Target, a CGGC domain-containing protein (possibly a single domain of it): MKKIAILACKMIREQNLCPADAKCLVALSRKEGEFERYKNDDVSILGIMDCGGCEGNKTRAICSLLLFKTQLVALKENIDVLHIGTCMMKFCPRKDDIIAAVKEKAGIEIIEGTHKYAPPTIFGN

Starting design, an 87-residue minibinder: GRERLEEEVKEIMKEFGASSEVELLRKMKKEIIKKHDLSDDEIEILKEFVDLLVDSAENPGDADEHLSDSVIQNTIIKLYRNVLGIQ

The site lay along the target helix running from Lys58 to Ala74, together with Lys105 on another helix and the loop residues Gly56, Lys76 and Arg94. The binder faced it mainly with its third and fourth helices and the loops preceding them. All structures and effects on binding were computed rather than measured, and may be mistaken.

## Mutant 1

E48V/F49H/A63Y/T75F was built on the starting design. Binder Glu48 had packed against target Leu66 and paired with Lys105, while Phe49 lay on target Cys63, Leu66 and Leu67. Binder Ala63 and Thr75 only grazed target Gly56 and Cys63, respectively. The prediction placed the mutant far below the starting design. No reliable pose emerged; losing a salt bridge and making a hydrophobic contact more polar may both have contributed.

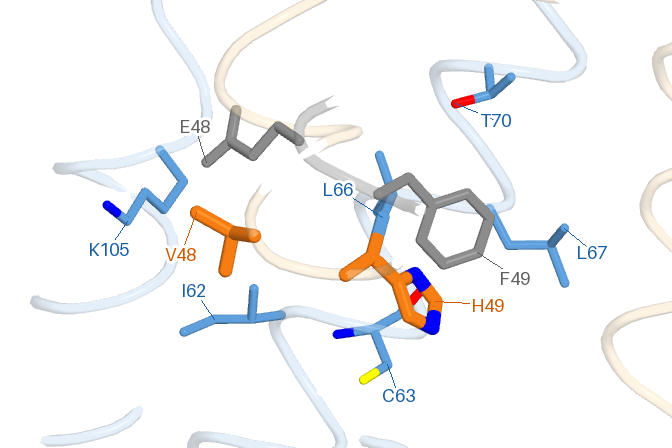
F49H and E48V near target Cys63, Leu66, Leu67 and Lys105, with old side chains gray, new ones orange and target residues blue. Each close-up shows one of several predicted models, with close polar atoms joined by dashes; a bond that most other predictions lack is treated as absent in the text.

## Mutant 2

L46A/L52V/L67Y/V83R altered four hydrophobic residues. Leu46 had brushed target Thr70, Leu52 contacted Cys63, and Val83 met Thr70 and Gln71. Binder Leu67 rested on target Thr59, Arg60 and Cys63. Relative to the running best, the mutant was a much poorer predicted binder. Its placement was uncertain, and no single mutation could be blamed.

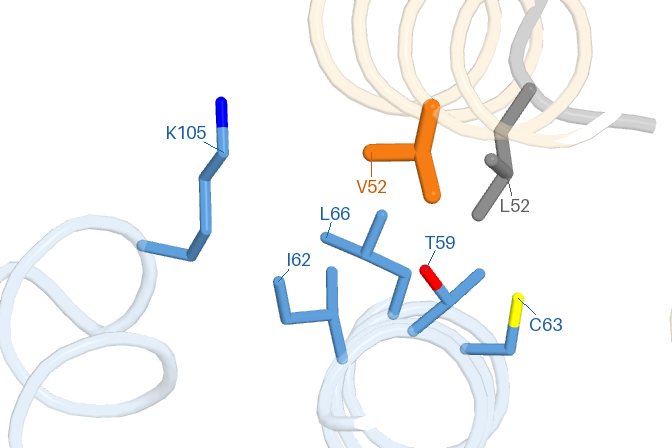
L52V near target Thr59, Ile62, Cys63 and Leu66.

## Mutant 3

F49R replaced only the ring lying on target Cys63, Leu66 and Leu67. According to the prediction, it made the binder far worse at holding the target. The model found no dependable pose, probably because these nonpolar neighbors offered nothing to compensate for burying a charge.

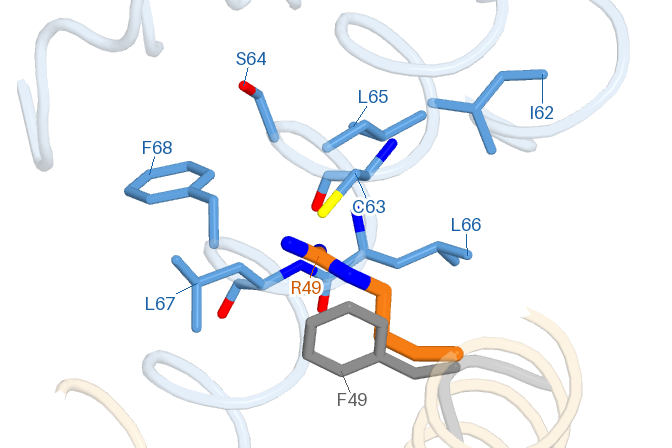
F49R, laid onto the earlier design's pose, near target Cys63, Leu66 and Leu67.

## Mutant 4

T75N changed a fourth-helix residue that had grazed target Cys63. The change seemed to help predicted binding, and the mutant became the running best. Asn75 lightly touched target Cys63 and Leu67. Elsewhere, binder Ile45 gained target Val73, while Phe49 lost Cys63 and Leu79 lost Leu67. These shifts did not clearly explain the gain.

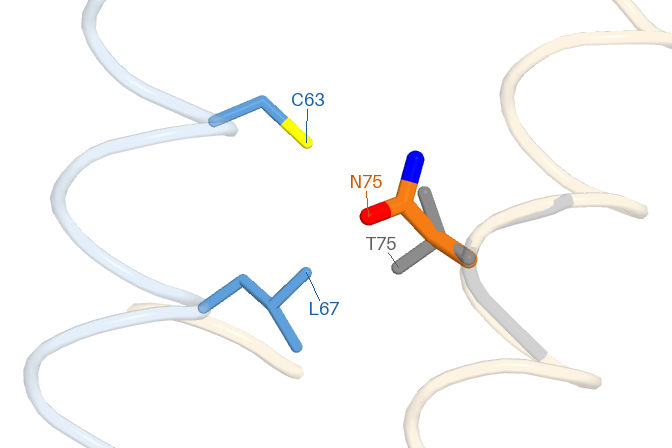
T75N beside target Cys63 and Leu67.

## Mutant 5

F49Y/D64G/E65K/L79A came next. Phe49 now lay on target Leu66, Leu67 and Thr70, and Leu79 skimmed Thr70. The backbone of Asp64 hydrogen-bonded to target Thr59, and Glu65 paired with target Lys58. Predicted affinity declined from the running best. Tyr49 kept the ring's contacts, Gly64 bonded to target Asn57 instead, and Ala79 had no lasting contact. Lys65 lost the salt bridge, and placing like charges near each other plausibly added to the cost.

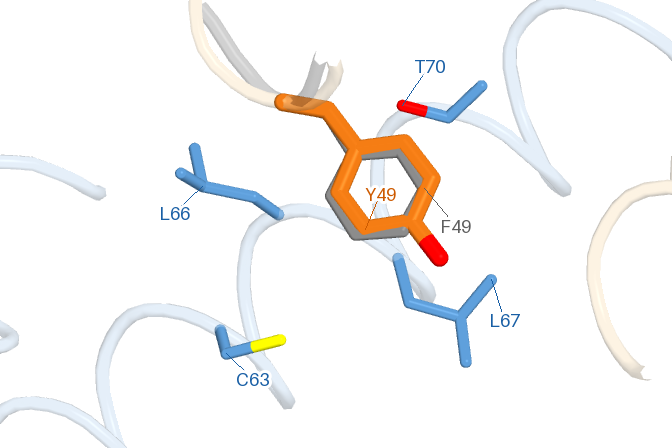
F49Y against target Leu66, Leu67 and Thr70.

## Mutant 6

In E42Q/E48I/N75S/K78R, two glutamates were among the residues replaced. Glu42 had packed on target Val73 and paired with Lys76; Glu48 did likewise with Leu66 and Lys105. Asn75 grazed target Cys63 and Leu67, and Lys78 leaned on the latter. The mutations were expected to lower affinity sharply. Gln42, Ile48 and Arg78 retained the packing, and Ser75 still brushed Cys63. Both salt bridges disappeared, however, as did a backbone bond from binder His36 to target Lys76, suggesting that packing alone was insufficient.

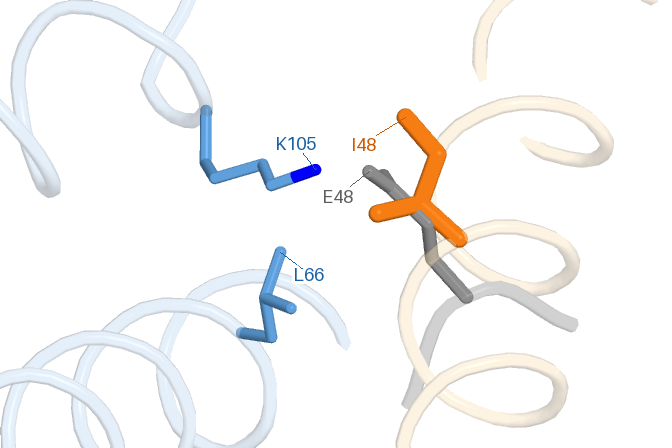
E48I beside target Leu66 and Lys105.

## Mutant 7

E42F exchanged the glutamate contacting target Val73 and Lys76 for an aromatic residue. Modelling placed it far below the running best. The binder could not be positioned reliably. The lost charge pair, the ring's bulk, or both were likely responsible.

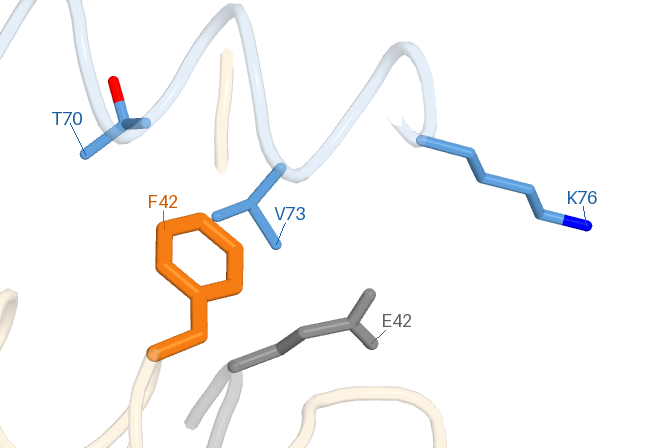
E42F near target Thr70, Val73 and Lys76.

## Mutant 8

F49Q/E65L/H66S/V83E changed the ring on target Leu66, Leu67 and Thr70, and the partner of target Lys58. His66 had skimmed target Thr59, and Val83 packed against Thr70 and Gln71. Compared with the running best, this was a much poorer binder in the model. No trustworthy pose remained. Two nonpolar contacts had turned polar and a charged one nonpolar, which may have mismatched the surface in several places.

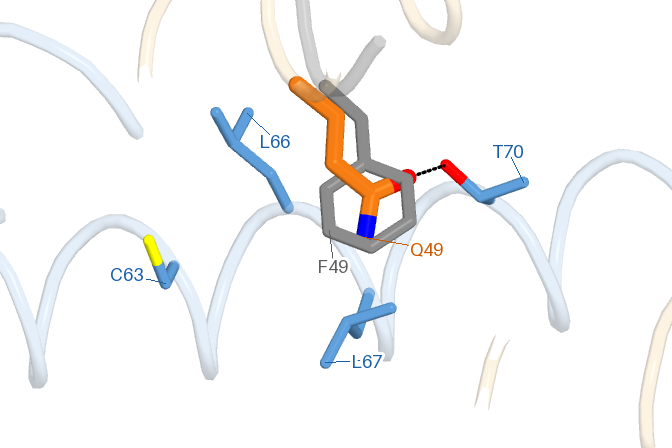
F49Q near target Cys63, Leu66, Leu67 and Thr70.

## Mutant 9

L52F enlarged a third-helix residue that packed on target Cys63. The prediction had the binder holding the target about as well as before, and the mutation was not retained. Phe52 reached target Thr59, Ile62, Cys63 and Leu66. There was evidently room for a ring, but broader contact alone brought no clear benefit.

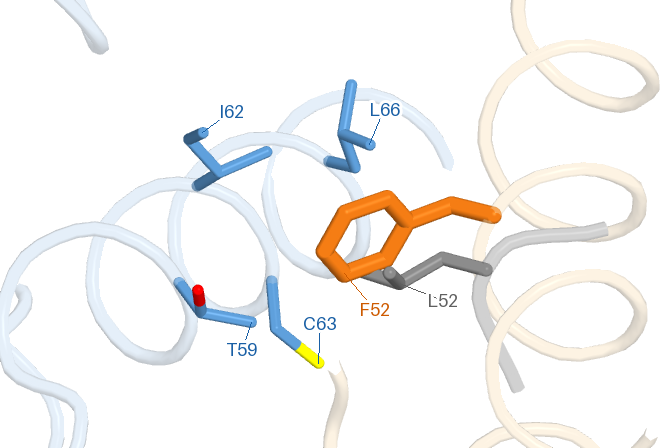
L52F against target Thr59, Ile62, Cys63 and Leu66.

## Mutant 10

V71D placed an acid where valine had made only glancing contact with target Arg60. The change appeared to help predicted binding and joined T75N in the running best. Asp71 formed a salt bridge with Arg60, the likely source of the gain, since a carboxylate complements the positive guanidinium group as valine cannot.

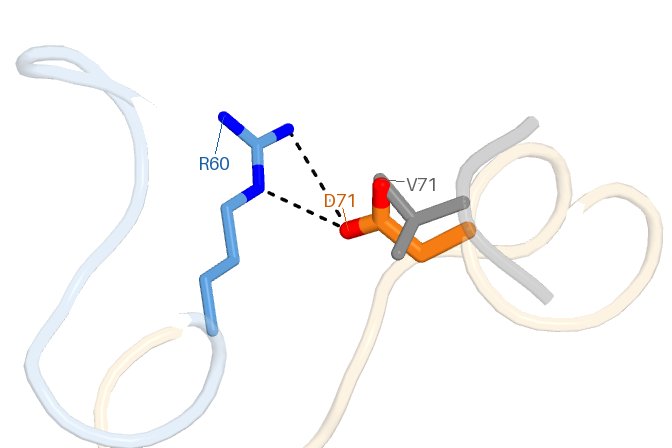
V71D beside target Arg60.

## Mutant 11

E42T/L67M/D71N/I86E replaced the acidic partners of target Lys76 and Arg60. Binder Leu67 had rested on target Thr59, Arg60 and Cys63, and Ile86 on Ala74 and Leu75. Computed affinity fell steeply from the running best. The pose shifted: Thr42 moved to target Thr70, Glu86 had no stable contact, and binder His36 and Leu38 lost contacts around target Val73 to Lys76. Met67 kept its packing and Asn71 hydrogen-bonded to Arg60, but neither salt bridge survived, which probably contributed.

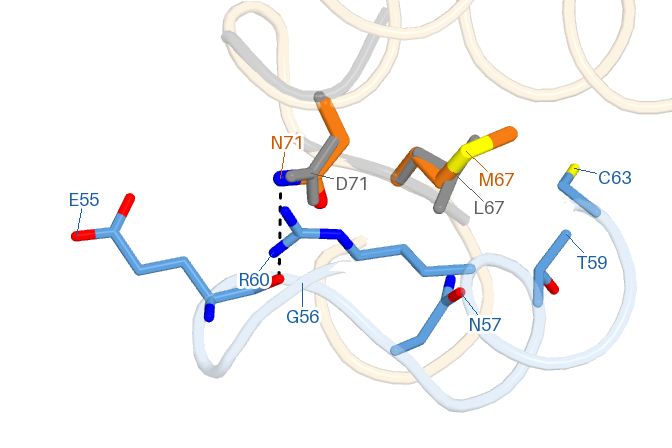
L67M and D71N near target Thr59, Arg60 and Cys63, with the old binder laid onto the new pose.

## Mutant 12

L38Q altered a loop leucine that packed against target Val73. It was expected to lower affinity greatly. Gln38 still packed there, so the contacts did not explain the result. A polar amide may simply have been a poor cover for valine.

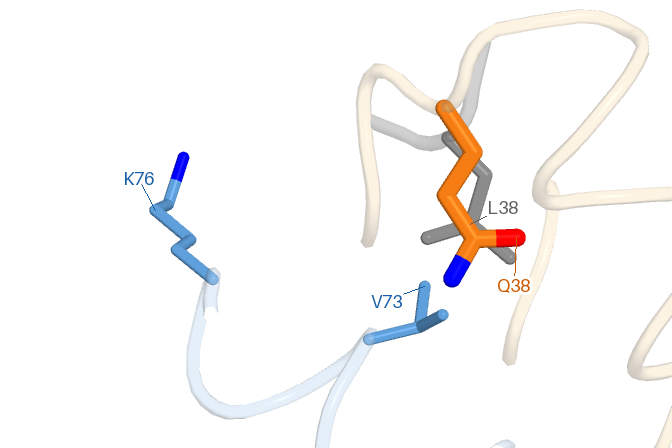
L38Q near target Val73 and Lys76.

## Mutant 13

E42K/L46Y/F49M/D71T again replaced the partners of target Lys76 and Arg60. Leu46 had brushed target Thr70, and Phe49 lay on Leu66 and Leu67. The calculation put the mutant far below the running best. Its pose was unresolved. Reversing one paired charge and removing another may have sufficed, so methionine's suitability at position 49 remained unknown.

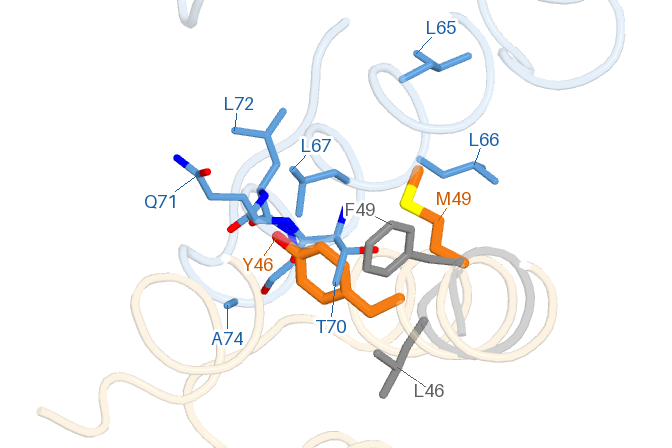
F49M and L46Y, laid onto the earlier design's pose, near target Leu66, Leu67 and Thr70.

## Mutant 14

R2P/L52F/A63P/N82I spanned most of the binder. Arg2 had no lasting target contact, Leu52 packed on target Cys63, the backbone of Ala63 bonded to target Asn57, and Asn82 grazed Gln71. Relative to the running best, the mutant was a better predicted binder, and all four mutations were kept.

Pro2 remained outside the interface, and Phe52 again covered target Thr59, Ile62, Cys63 and Leu66. The backbones of Pro63 and Glu65 bonded to target Thr59. Ile82 packed on target Thr70 and Gln71, while binder Val83 and Ile86 lost Thr70 and Leu75, respectively. A stiffer loop or the new packing may have helped. L52F alone had been neutral, and no single mutation could be credited.

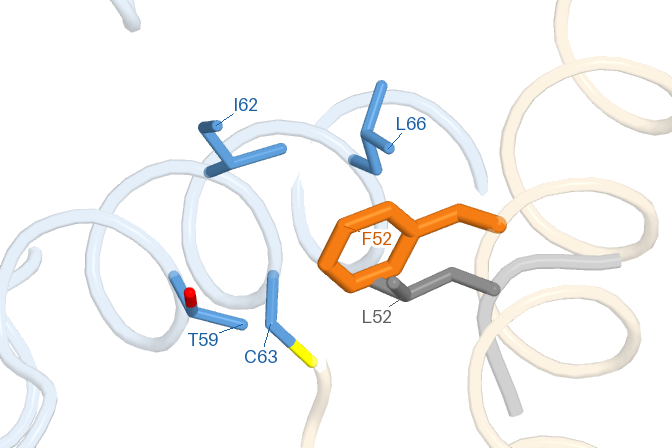
L52F against target Thr59, Ile62, Cys63 and Leu66.

## Mutant 15

In E65Y/D71S/N75L/L79S, Glu65 had paired with target Lys58 and bonded through its backbone to Thr59, and Asp71 had paired with Arg60. Asn75 grazed target Cys63 and Leu67, and Leu79 grazed Thr70. According to the prediction, the mutant held the target far less well. Leu75 packed on Cys63, but Tyr65 merely brushed Thr59, and neither serine kept a contact. Binder His36 and Leu38 also lost contacts. The two missing salt bridges were a plausible cause.

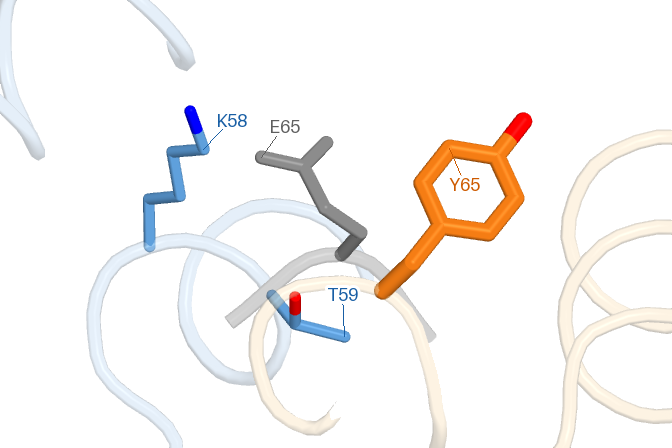
E65Y near target Lys58 and Thr59.

## Mutant 16

In D37A/E48D/N75K/L79I, the backbone of Asp37 had bonded to target Lys76, and Glu48 had contacted Leu66 and Lys105. Asn75 lightly touched target Cys63 and Leu67, as Leu79 did Thr70. The changes seemed to hurt predicted binding badly. Ala37 kept its backbone bond, Lys75 packed on target Cys63 and Leu67, and Ile79 lost contact. Asp48 lost the Lys105 salt bridge and only skimmed Leu66. Aspartate was perhaps too short, although the charge of Lys75 beside nonpolar residues could also have mattered.

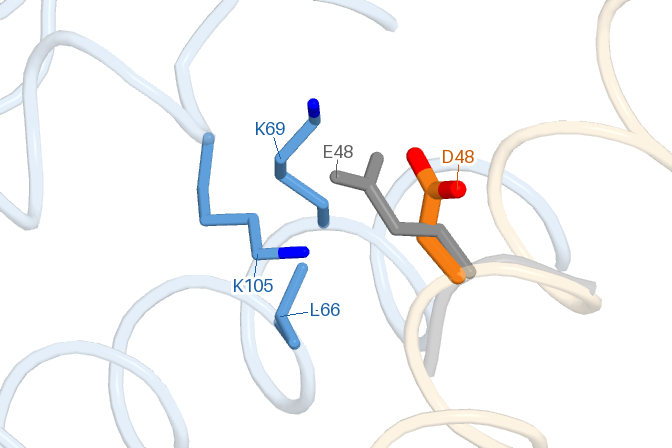
E48D near target Leu66, Lys69 and Lys105.

## Final design

Mutant 14, carrying R2P/L52F/A63P/V71D/T75N/N82I, was the best overall. It had a confidently modelled interface and was predicted to bind far better than the starting design.

Final sequence: GPERLEEEVKEIMKEFGASSEVELLRKMKKEIIKKHDLSDDEIEILKEFVDFLVDSAENPGDPDEHLSDSDIQNNIIKLYRIVLGIQ

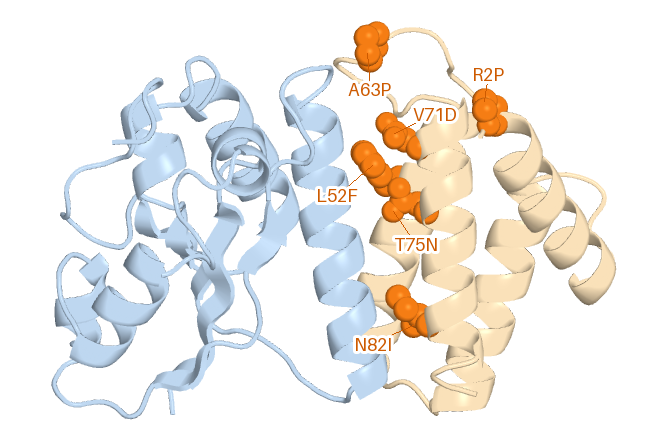
The final complex, with the target pale blue, the binder pale orange and side chains differing from the start as orange spheres.

## What the target wants

The predictions favored hydrophobic cover along the target helix. Binder Phe49 lay on target Leu66, Leu67 and Thr70, and Leu38 on Val73; single mutations at both positions were very costly. Binder Ile45, Phe52, Leu67 and Ile82 extended this surface, with leucine serving about as well at 52.

Around it, the predictions favored acids facing the target's basic residues: binder Glu42 with target Lys76, Asp71 with Arg60, Glu48 with Lys105, Glu65 with Lys58 and Asp64 with Arg94. Only the first two positions were tested singly. Backbone hydrogen bonds to target Thr59 and Lys76 secured both ends of the site, and asparagine was preferred to threonine at binder position 75, for unclear reasons.

The predictions disfavored arginine at binder position 49, glutamine at 38 and phenylalanine at 42, as well as combinations that removed, reversed or shortened the paired acids.